Reading a nanobody interface with YbeY, side chain by side chain

The target is the endoribonuclease YbeY from Gammaproteobacteria: MSLELDLDLQVATTAAGLPAHADFADWVAAAVAERRARCELTIRLVDADESQALNAQYRGVDRPTNVLSFPFELPPGVDSTDPVADYLGDLVICPEVVRREALEQGKQDAAHWAHMVVHGVLHLFDYDHITDEQAAEMEGLETTILSRLGFPPPYEDDPPTEDP

The starting binder is a nanobody: QWQLVESGGGLVQAGGSLRLSCTASGFTYTPITMAWYRQTAGNEREWVAFIEGPIAIYYAKSVKGRFTISRDNAKNTVYLQMNSLKPEDTAVYYCATRALGDDGEYRWHWGQGTPVTVSS

The site combines a helix carrying target Leu54 and Tyr58, strands bearing Arg44, Phe70 and Asp90, and loops presenting Phe72, Pro75, Pro76 and Tyr87. Numbering is sequential along each chain, with no antibody scheme, and both chains have a Tyr58. Every structure and effect on binding here is computed rather than measured.

Problem: Binder Glu52, in CDR2, rests against target Phe72. What does E52T do to target engagement?

Solution: Engagement is predicted to be far stronger, and this candidate becomes the parent sequence. Threonine keeps the contact, while binder Thr30 and Asn73 gain hydrogen bonds to target Gln57. A small, neutral residue probably suits the aromatic neighbor better than a charge.

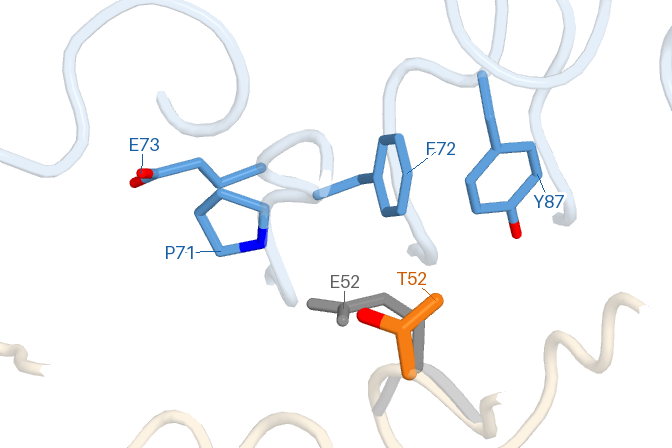
E52T beside target Phe72 and Tyr87, with the old side chain gray, the new one orange and target residues blue. These views use one predicted model apiece and draw its polar contacts as dashes; the text counts only contacts that most of the models share.

Problem: Binder Tyr58, in CDR2, hydrogen bonds to target Glu40 and lies against Val84 and Tyr87. Would Y58R hold the target more firmly?

Solution: No, less firmly, by prediction. Arginine keeps both packing partners and forms a salt bridge with Glu40, but this apparently cannot replace an aromatic ring.

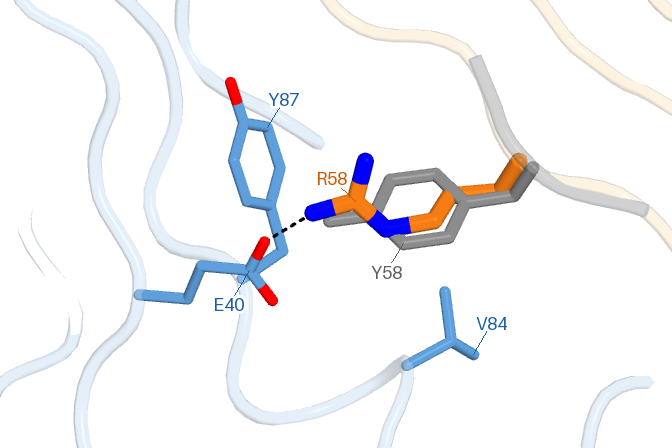
Y58R with target Glu40, Val84 and Tyr87.

Problem: Binder Pro31, in CDR1, only grazes target Tyr58. Is binding preserved, improved or reduced following P31L?

Solution: Predicted binding is reduced. Leucine also makes little contact, while binder Thr30 loses its hydrogen bond to the target Gln57 backbone and binder Ile32 leaves target Phe70. Proline may be holding the loop in shape.

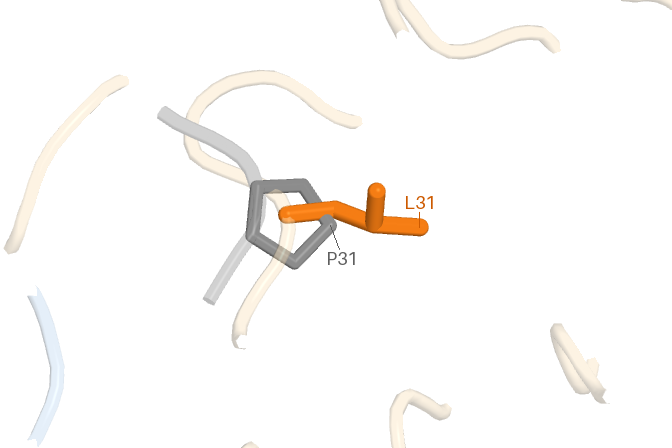
P31L, with no target residue close enough to draw.

Problem: Binder Phe50, in CDR2, touches target Phe72, Pro75 and Val84. Binder Trp108, in CDR3, covers target Pro75 and Pro76. Does F50I+W108E make the association less stable?

Solution: Yes, the modelled association is far less stable. Isoleucine misses Val84, glutamate finds no lasting partner, and binder Tyr37 loses its hydrogen bond to the Pro76 backbone. Lost nonpolar coverage is a likely cause, though neither mutation is isolated.

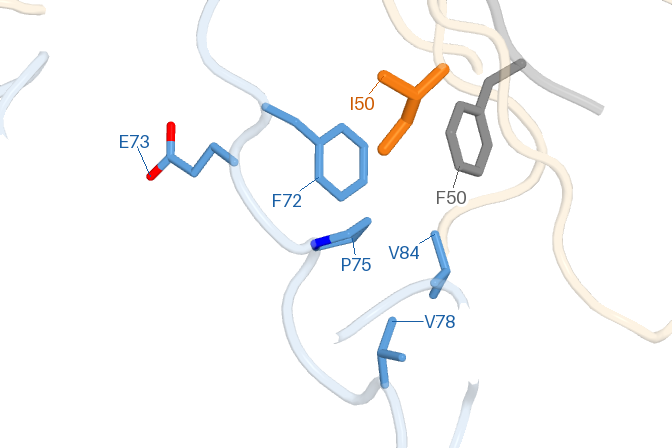
F50I among target Phe72, Pro75 and Val84.

Problem: Binder Arg98, in CDR3, forms a salt bridge with target Glu73, and binder Phe50 occupies the patch just described. What would you expect from F50S+R98S?

Solution: Binding is expected to weaken. Ser98 hydrogen bonds to Glu73, but Ser50 merely brushes target Pro75. The missing ring is a plausible cause, although this pair alone cannot establish that.

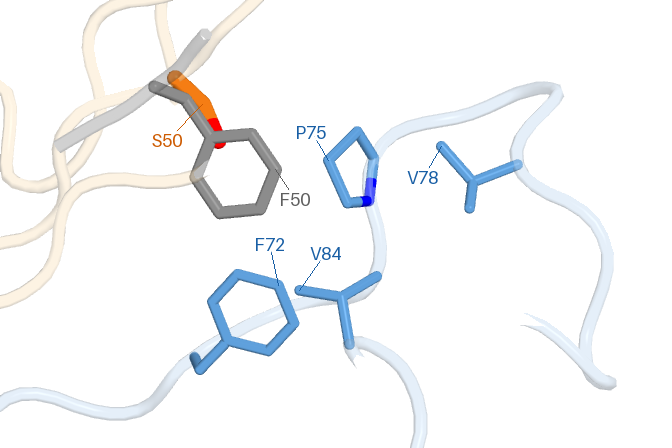
F50S facing target Phe72, Pro75 and Val84.

Problem: Binder Gly53, in CDR2, lightly touches target Tyr58, Phe70 and Asp90. How does G53K affect engagement?

Solution: Computed engagement is far weaker. Lysine leans on target Tyr58, but binder Thr52 leaves target Phe72 and the backbone of binder Ile55 loses its hydrogen bond to Asp90. There is probably too little room for a long side chain.

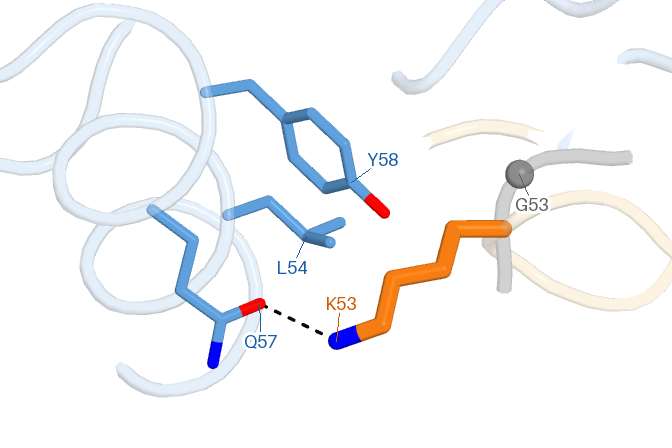
G53K near target Leu54, Gln57 and Tyr58, with the old binder laid onto the new pose.

Problem: Binder Tyr29, in CDR1, lies along target Tyr58, Arg59 and Gly60. Would Y29A give a firmer hold?

Solution: No, the predicted hold loosens. Alanine makes no steady contact, and binder Ile32 leaves target Phe70. A methyl group seems too short to reach the helix end.

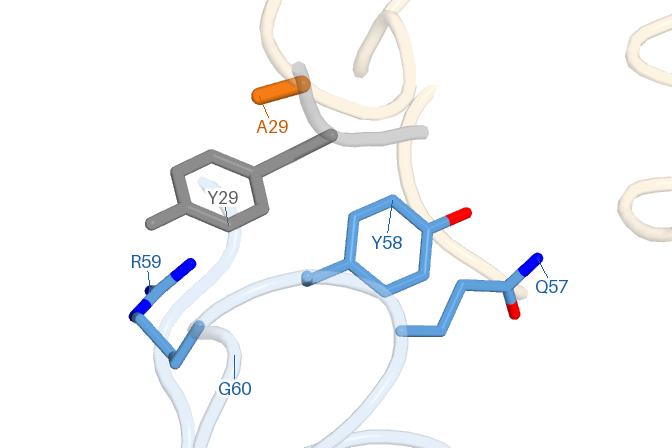
Y29A beside target Tyr58, Arg59 and Gly60.

Problem: Binder Tyr58 contacts target Glu40, Val84 and Tyr87. Does Y58W preserve, improve or reduce binding?

Solution: Predicted binding is about preserved, and the parent sequence stays. Tryptophan packs against all three without the Glu40 hydrogen bond, suggesting that the aromatic surface matters more than the hydroxyl.

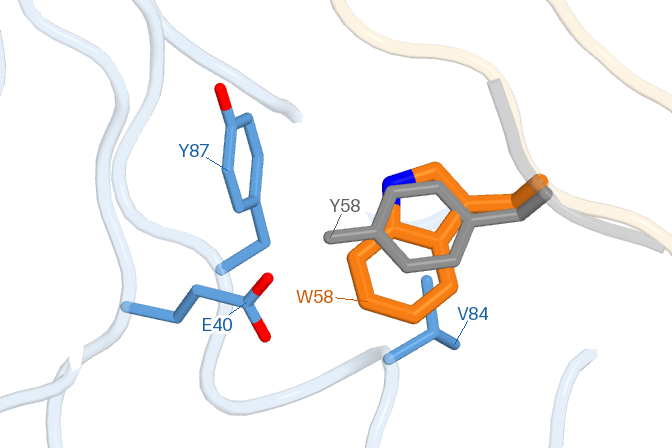
Y58W with target Glu40, Val84 and Tyr87.

Problem: Binder Ile55, in CDR2, nestles against target Thr42, Arg44 and Asp90. Does I55Y destabilize the association?

Solution: Yes, computed stability falls. Tyrosine hydrogen bonds to target Arg44 and Glu50 and reaches Leu54, but gives up Thr42 and Asp90, including the backbone hydrogen bond. Compact isoleucine probably fits these strands better.

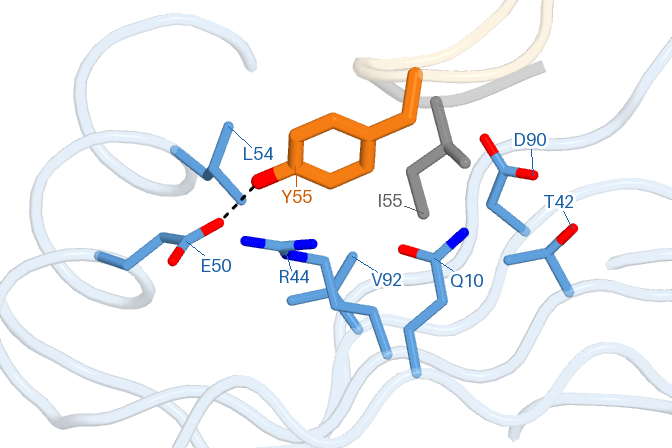
I55Y among target Thr42, Arg44, Glu50 and Asp90.

Problem: Binder Tyr58 spans target Glu40, Val84 and Tyr87. What, if anything, should Y58G do to binding strength?

Solution: It is predicted to weaken it greatly. Glycine holds none of these partners, and binder Phe50 and Thr52 lose target Pro75 and Phe72, respectively. The ring may also support neighboring contacts.

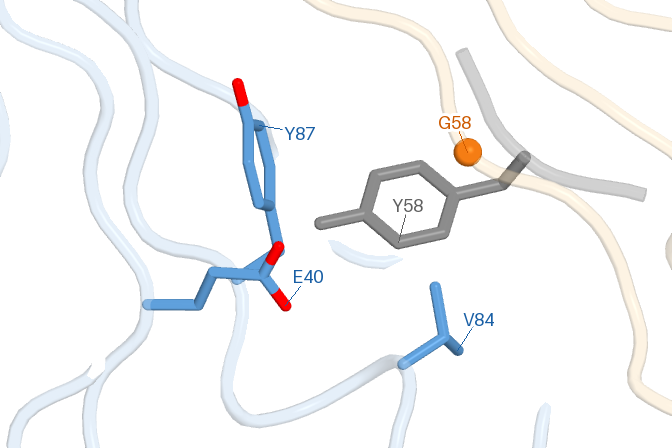
Y58G with target Glu40, Val84 and Tyr87.

Problem: Binder Pro31 scarcely reaches target Tyr58. What is the consequence of P31M for engagement?

Solution: Modelled engagement is weaker. Methionine adds no packing, and binder Thr30 and Ile32 lose the same contacts as with leucine, again suggesting a role for proline's rigidity.

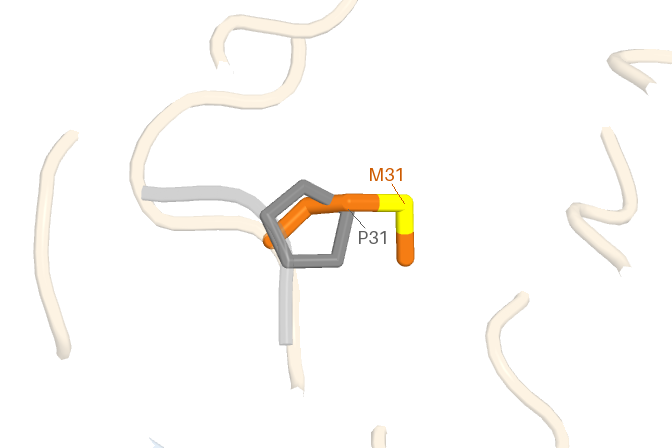
P31M, with no target residue near enough to show.

Problem: Binder Tyr29 covers target Tyr58, Arg59 and Gly60. Would the binder grip more firmly with Y29R?

Solution: No, a looser grip is predicted. Arginine retains only Arg59, and binder Ile32 and Pro54 lose target Phe70 and Leu54, respectively. Length alone seems insufficient, and the neighboring positive charges may repel.

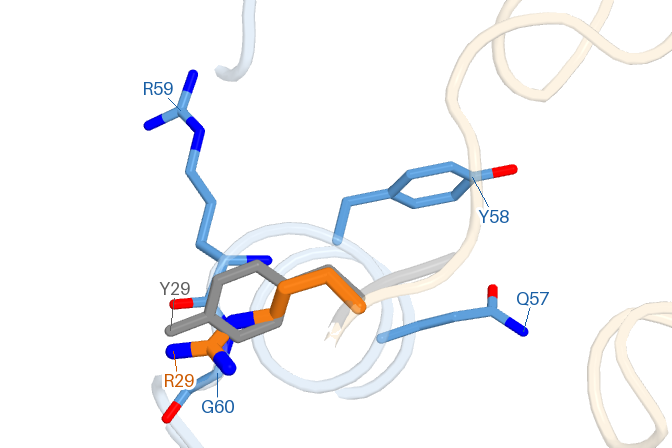
Y29R beside target Tyr58, Arg59 and Gly60.

Problem: Binder Arg98 pairs with target Glu73. Is binding preserved, improved or reduced by R98S alone?

Solution: Computed binding is roughly preserved, and the parent sequence keeps arginine. Serine's hydrogen bond replaces the salt bridge, which appears dispensable. This points to F50S as the costly part of F50S+R98S.

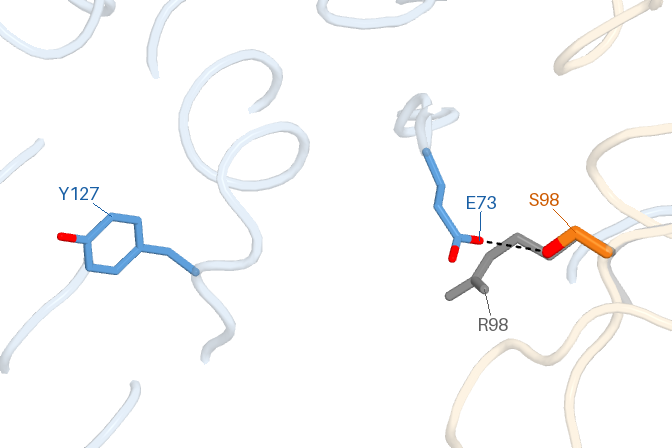
R98S near target Glu73 and Tyr127.

Problem: Binder Arg98 meets target Glu73, and binder Trp108 rests on target Pro75 and Pro76. Does R98F+W108Y make the complex less stable?

Solution: Yes, predicted stability drops. Phenylalanine touches Glu73 without a salt bridge, while tyrosine keeps both prolines and hydrogen bonds to the Glu73 backbone. These contacts do not clearly explain the drop or single out either mutation.

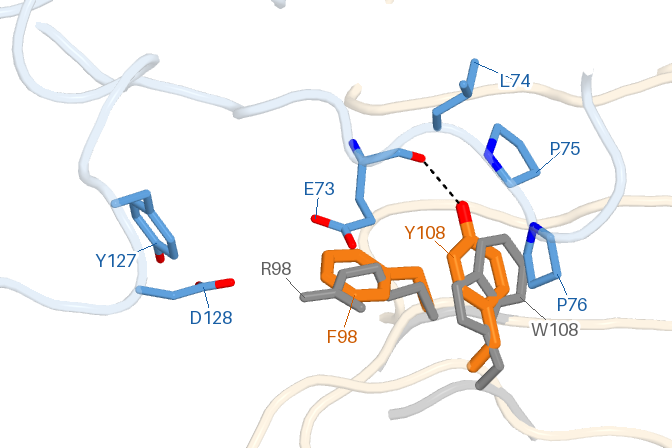
R98F+W108Y with target Glu73, Pro75 and Pro76.

Problem: Binder Tyr29 touches target Tyr58, Arg59 and Gly60, while binder Tyr58 meets target Glu40, Val84 and Tyr87. What would you expect Y29L+Y58F to do to binding?

Solution: It is expected to strengthen it, and this candidate becomes the parent sequence. Leucine keeps target Tyr58 and Arg59, and phenylalanine keeps Val84 and Tyr87 without the Glu40 hydrogen bond. Nonpolar packing may suffice at both spots, but neither mutation can take sole credit.

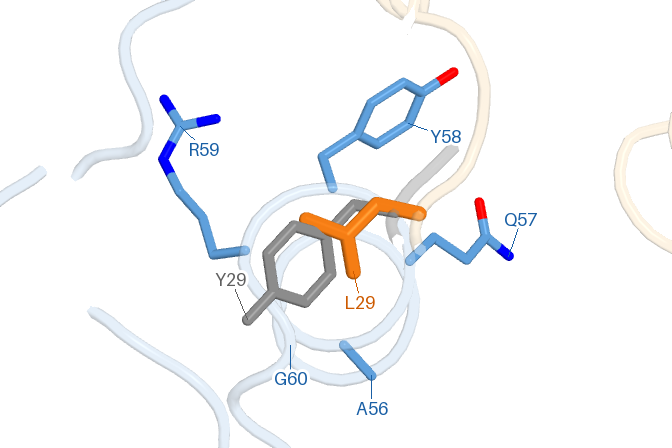
Y29L beside target Tyr58, Arg59 and Gly60.

Problem: Binder Arg98 still forms its salt bridge with target Glu73. What does R98L mean for engagement?

Solution: Little change is predicted, so the parent sequence stands. Leucine simply packs against Glu73, further suggesting that charge is optional here.

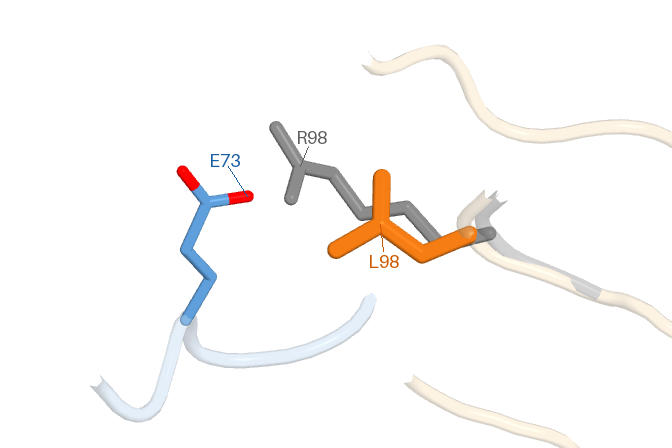
R98L next to target Glu73.

The best candidate overall carries Y29L+E52T+Y58F and is predicted, with a confidently modelled interface, to bind far better than the start: QWQLVESGGGLVQAGGSLRLSCTASGFTLTPITMAWYRQTAGNEREWVAFITGPIAIFYAKSVKGRFTISRDNAKNTVYLQMNSLKPEDTAVYYCATRALGDDGEYRWHWGQGTPVTVSS

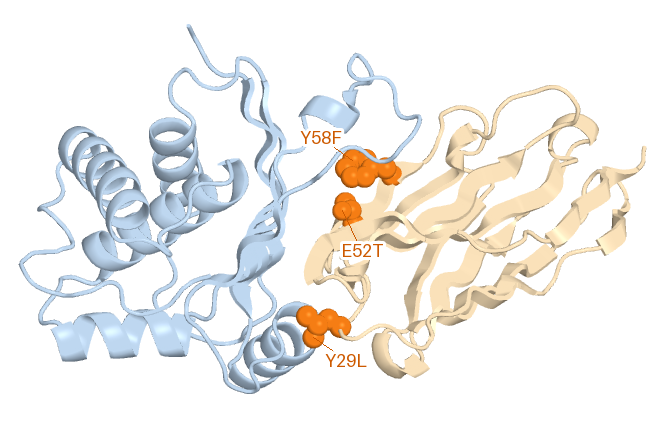
The final complex, with the target pale blue, the binder pale orange and side chains that differ from the start as orange spheres.

The predictions favor an interface centered on the binder's CDR2: aromatic rings at 50 and 58, small neutral threonine at 52, glycine at 53 and compact isoleucine at 55. In CDR1, they favor Pro31 and a hydrophobic residue at 29 that reaches target Tyr58. Binder Trp108 looks worth keeping over the target's prolines, though it only changes in paired mutations, while position 98 tolerates serine or leucine.

They disfavor stripping the CDR2 rings, crowding binder positions 53 and 55, and the charged residues tried at 29, 52 and 58. On this surface, a new hydrogen bond or salt bridge appears to be poor compensation for disturbed packing.